Researcher: The target is bovine active breakpoint cluster region-related protein (ABR), possibly one domain of it. The site spans several helices and neighbouring loops, and the binder is an antibody Fv.

Target: VKISVVTKRERSKVPYIVRQCVEEVEKRGIEEVGIYRISGVATDIQALKAVFDANNKDILLMLSDMDINAIAGTLKLYFRELPEPLLTDRLYPAFMEGIALSDPAAKENCMMHLLRSLPDPNLITFLFLLEHLKRVAEKEPVNKMSLHNLATVFGPTLLRPSEVESKAHLTSAADIWSHDVMAQVQVLLYYLQHPPISF

Starting Fv: VH: EVQLVQSGGGLVKPGGSLRLSCAASGFTFSDYYMNWVRQAPGKGLEWVSYISYSGDYTYYADSVKGRFTISRDNAKNSLYLQMNSLRAEDTAVYYCAREDFWSGYYDAFDIWGQGTMVTVSS VL: DIQMTQSPSSVSASIGDRVTITCRASQSISSYLNWYQQKPGKAPKLLIYAASSLQSGVPSRFSGSGSGTYFTLTISSLQAEDFAVYFCQQYYSTPYTFGGGTKVDIK

Modeller: Every structure and outcome here is a model's prediction, untested by experiment. H: and L: mark the heavy and light chains, and unprefixed residues are the target's. Numbering is sequential along each chain. Each step modifies the baseline, the best design so far.

Researcher: What do H:F101I, H:W102L and H:S103T do in CDR-H3?

Modeller: The design ranks just as poorly as the start, which remains the baseline. With or without the two aromatics, the Fv has no reliable placement, so there are no contacts to interpret.

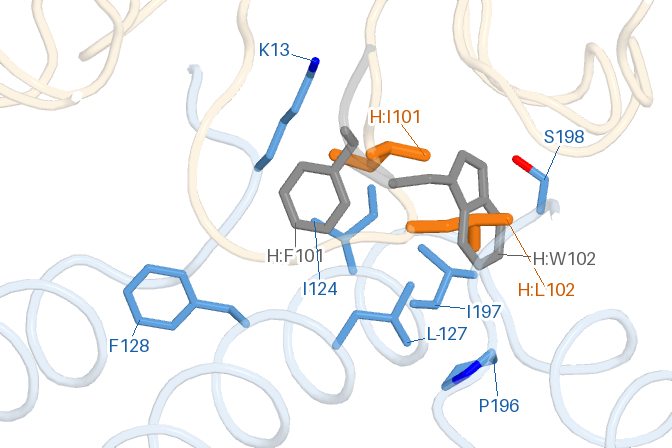
H:W102L and H:F101I with I124, L127 and F128, showing old side chains in gray, new ones in orange and target residues in blue. In every panel, a dashed line is a polar contact in that particular model; some don't hold up in repeat predictions, and the text doesn't count them.

Researcher: And H:Y50W in CDR-H2, with H:D100L, H:F101S and H:W102L in CDR-H3?

Modeller: Computed binding goes up, and all four carry forward. A defined pose appears, with the broad H:W50 ring against K13 and H:L102 against hydrophobic L127 and F199. H:L100 and H:S101 make no lasting contact, though no single replacement can be credited.

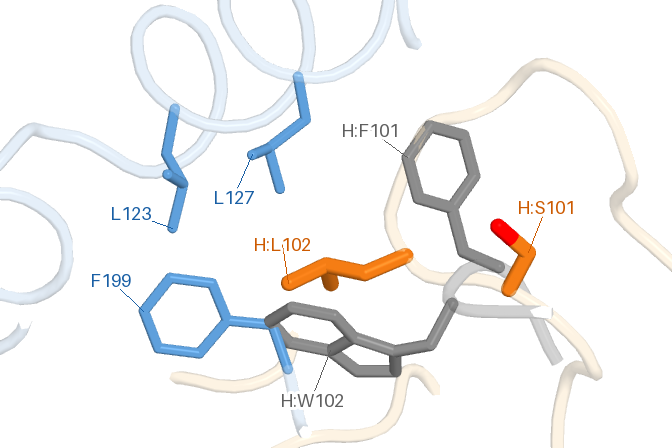
H:W102L and H:F101S near L123, L127 and F199, with the old binder overlaid on the new pose.

Researcher: What about H:Y59W in CDR-H2 with H:S103Y?

Modeller: The pair ranks lower and is dropped. H:Y59 only grazes T7, K8 and S12, while H:S103 rests on L127. With both enlarged, the pose becomes uncertain, perhaps through crowding.

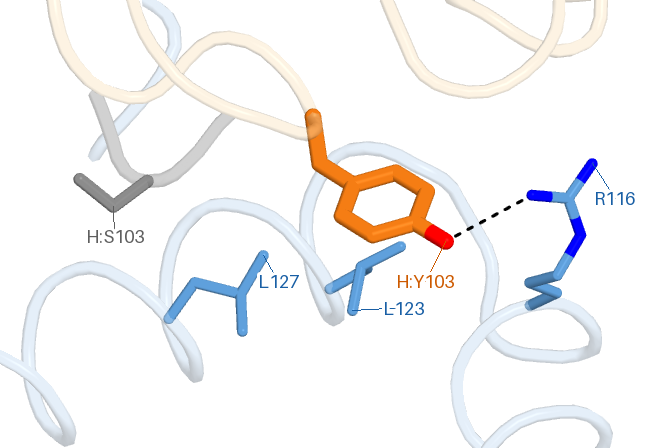
H:S103Y near R116, L123 and L127, with the old binder overlaid on the new pose.

Researcher: How do H:D56S and H:Y59D in CDR-H2 fare with H:S101V?

Modeller: The modelled interface improves greatly, giving a new baseline. Unlike the tyrosine, H:D59 packs against R11 and forms a salt bridge with it. H:Y60 gains a backbone hydrogen bond to R11, and H:Y53 gains one to D120 while meeting I124. Losses include the salt bridge from L:D1 to R11. H:S56 still only brushes D120 and H:V101 has no steady partner, so the new charge pairing is the likeliest cause, though it is not isolated.

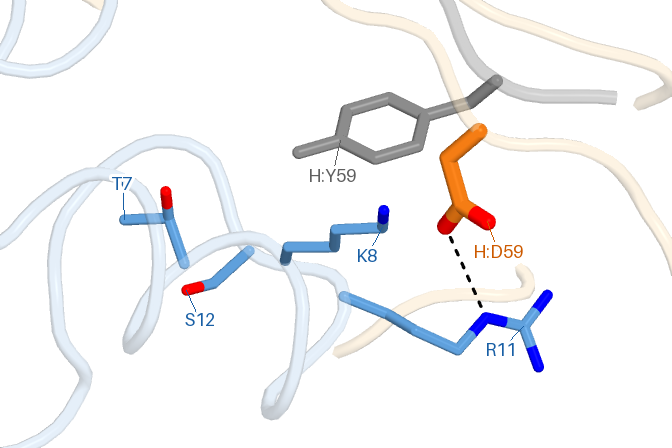
H:Y59D with T7, K8, R11 and S12.

Researcher: Suppose H:W50Y and H:S54R in CDR-H2 join H:G104A in CDR-H3?

Modeller: Computed binding is about level, so the baseline stays. H:A104 rests on F128, which glycine hardly reaches, but H:Y50 lets go of K13. H:R54 trades serine's hydrogen bonds with D120 for the backbone of R116 and L118, and H:Y53 leaves L123 and I124. Gains and losses may cancel.

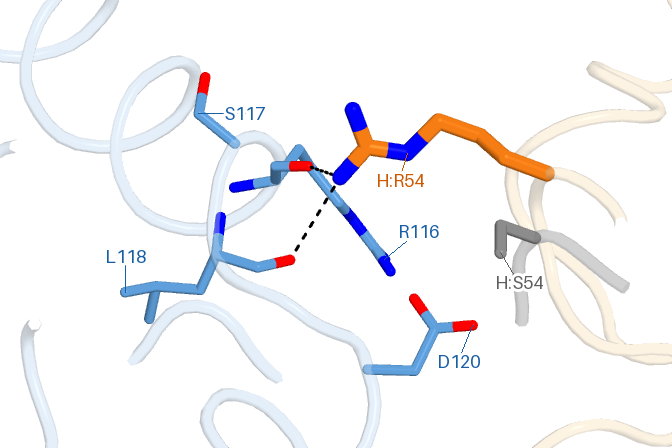
H:S54R with R116, L118 and D120.

Researcher: And H:W50Y and H:S54R with H:D31N in CDR-H1?

Modeller: This ranks about the same and is not kept. H:N31 lies against F199, whereas aspartate only skims R116 and S198. Against that, H:Y50 loses K13, H:R54 swaps D120 for the R116 backbone, and H:S52 and H:Y53 lose packing.

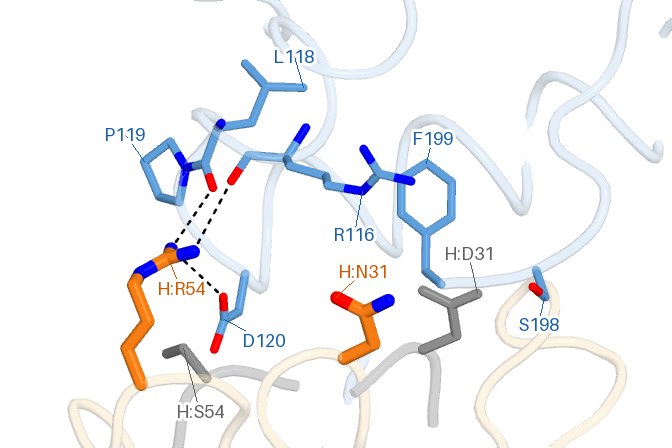
H:D31N and H:S54R with R116, D120 and F199.

Researcher: What does H:D107E do alone in CDR-H3?

Modeller: It is predicted to impair binding, so aspartate stays. The salt bridge to K13 becomes mere packing, and H:Y105 loses E26 and E131, despite new contacts around I197 and F199. The charge is unchanged, so the extra methylene may fit this version of the loop poorly.

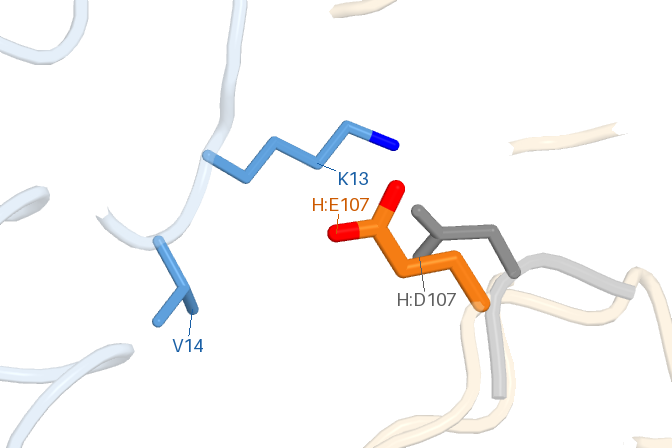
H:D107E beside K13 and V14.

Researcher: What follows from H:W50Y, H:S54R and H:L102R?

Modeller: Computed binding probably goes down, and the baseline holds. H:R102 keeps F199, exchanges S198 for I197 and hydrogen-bonds to the P196 backbone. H:Y50 retains K13, and H:R54 forms a salt bridge with D120, which H:Y57 no longer touches. These contacts do not clearly explain a decline.

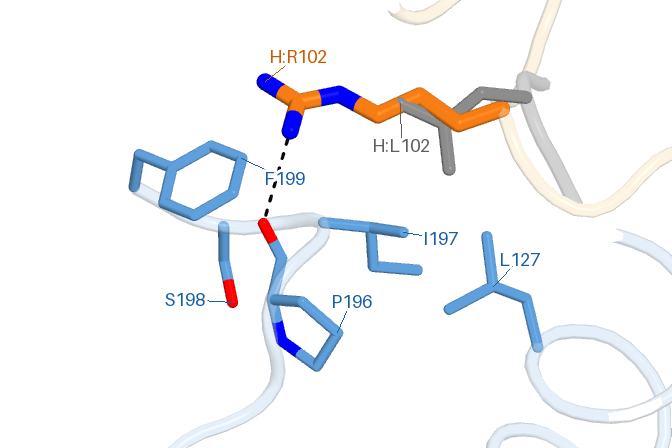
H:L102R with P196, I197, S198 and F199.

Researcher: How about H:D31S with H:L102P?

Modeller: Together they are predicted to improve binding, and both enter the baseline. H:S31 packs against F199 and hydrogen-bonds to its backbone, contacts the aspartate lacks. H:P102 gives up S198 but keeps F199, while H:T28 gains S198 and H:Y53 gains F199. A small neutral residue may approach F199 more easily, and proline may stiffen CDR-H3, but their contributions cannot be separated.

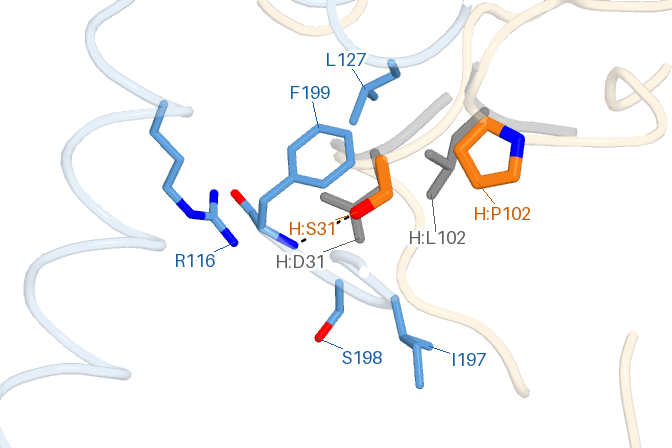
H:L102P and H:D31S with L127, S198 and F199.

Researcher: What if H:W50Y and H:S54R are the only replacements?

Modeller: The modelled interface deteriorates, and neither is kept. H:Y50 still meets K13. Arginine replaces serine's side-chain hydrogen bond to D120 with a salt bridge and reaches the L118 backbone, while D120 gains H:S56 and loses H:Y57. Possibly the salt bridge does not repay the disturbed packing, or the smaller ring covers K13 less well.

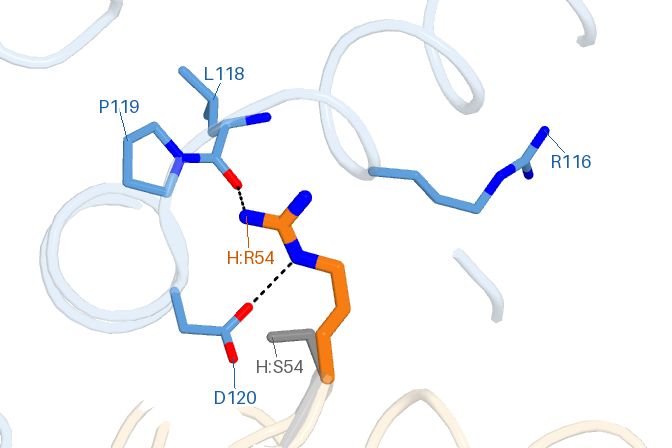
H:S54R with L118, P119 and D120.

Researcher: And that pair plus H:V101I?

Modeller: It ranks lower than the baseline and is set aside. The longer H:I101 reaches E131, and L:S30 and L:S31 engage E23. However, with H:R54 paired to D120, H:Y57 again loses that residue, and H:D59 loses its packing against R11, which may outweigh the gains.

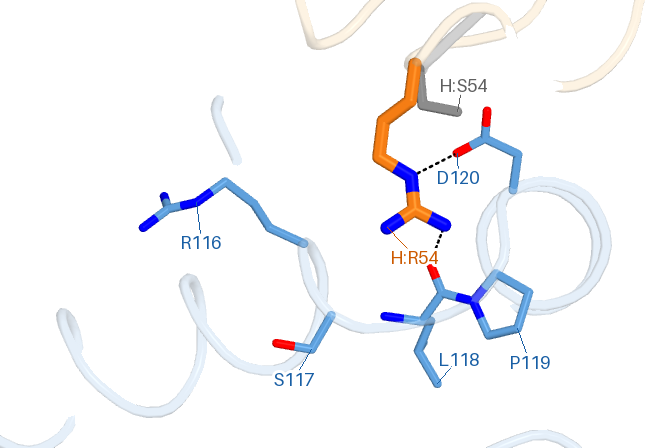
H:S54R amid R116, S117, L118 and D120.

Researcher: What happens with H:E99W in CDR-H3?

Modeller: Computed binding goes down sharply, so glutamate stays. H:E99 forms a salt bridge with K13, and with tryptophan no dependable pose remains. Lost charge, added bulk or both could be responsible.

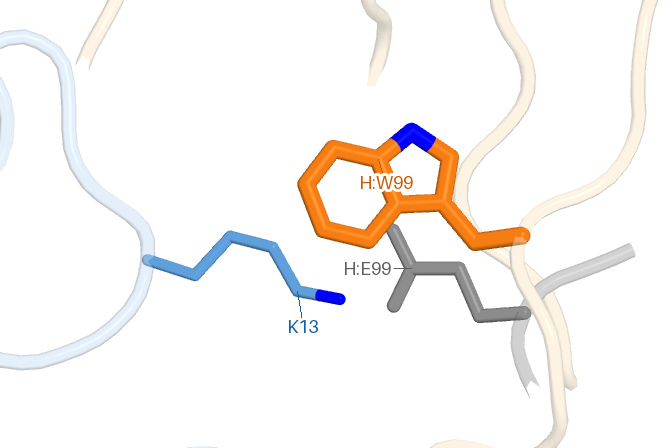
H:E99W beside K13.

Researcher: What of H:W50Y, H:V101T and H:D107E?

Modeller: Predicted binding hardly changes, and the baseline stands. H:Y50 keeps K13, and H:T101, like valine, has no stable contact. H:E107 loses the K13 salt bridge, so that loss is not always costly. The contacts do not show why it is tolerated here.

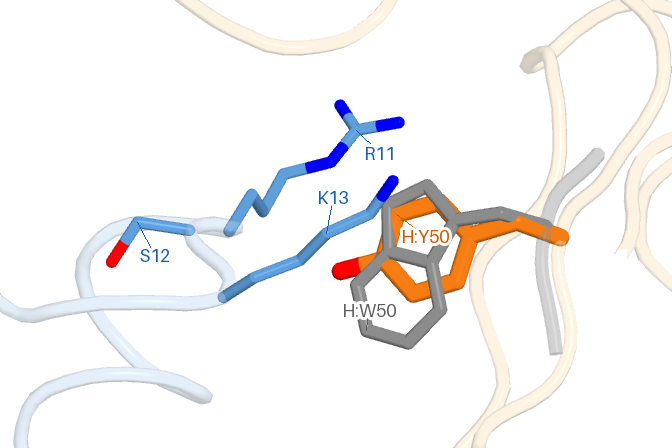
H:W50Y with R11, S12 and K13.

Researcher: And H:W50Y, H:S54R and H:D107E together?

Modeller: They rank slightly lower and are not adopted. H:Y50 stays against K13, and this time H:E107 preserves the salt bridge. H:R54 pairs with D120 and bonds to the R116 and L118 backbone, while H:Y57 again loses D120, a possible source of the small cost.

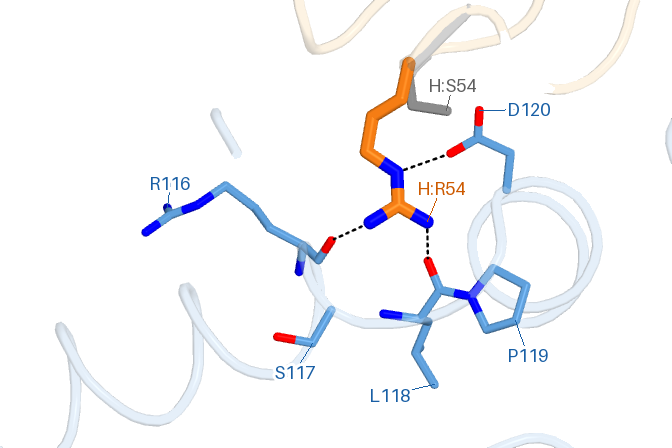
H:S54R alongside R116, L118 and D120.

Researcher: Which design is best overall?

Modeller: The one carrying H:D31S, H:Y50W, H:D56S, H:Y59D, H:D100L, H:F101V and H:W102P. It ranks far higher than the start, with a confidently predicted interface.

Its sequence: VH: EVQLVQSGGGLVKPGGSLRLSCAASGFTFSSYYMNWVRQAPGKGLEWVSWISYSGSYTDYADSVKGRFTISRDNAKNSLYLQMNSLRAEDTAVYYCARELVPSGYYDAFDIWGQGTMVTVSS VL: DIQMTQSPSSVSASIGDRVTITCRASQSISSYLNWYQQKPGKAPKLLIYAASSLQSGVPSRFSGSGSGTYFTLTISSLQAEDFAVYFCQQYYSTPYTFGGGTKVDIK

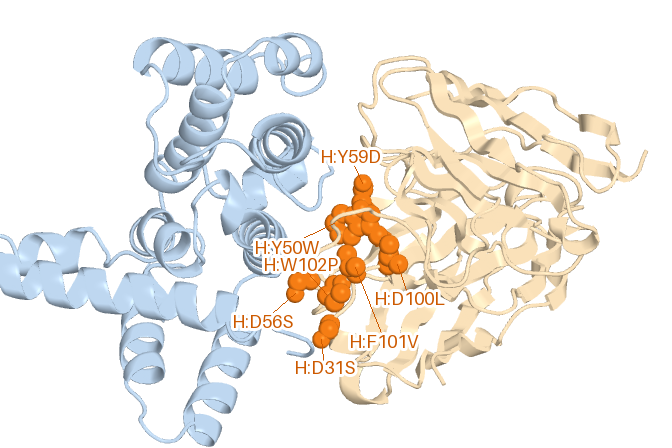
The whole final complex, with the target pale blue, the binder pale orange and side chains that differ from the start as orange spheres.

Researcher: So what does this target want from a binder?

Modeller: The predictions favor acidic side chains facing its basic loop: H:D59 and H:D62 at R11, and H:E99 and H:D107 at K13, beside aromatic H:W50. Around D120 they favor small hydrogen-bonding H:S52 and H:S54, flanked by the rings of H:Y53 and H:Y57. At F199, compact, neutral H:S31 and H:P102 do well together.

Tyrosines carry much of the rest, though no step varies them: H:Y105 spans E26, F128, E131 and R135, while L:Y32, L:Y91 and L:Y92 gather around R19.

The predictions argue against H:E99W most strongly, and also against H:D107E alone and H:Y59W with H:S103Y. H:W50Y with H:S54R never ranks higher, even when it adds a salt bridge, so a new contact needs weighing against what its neighbours lose.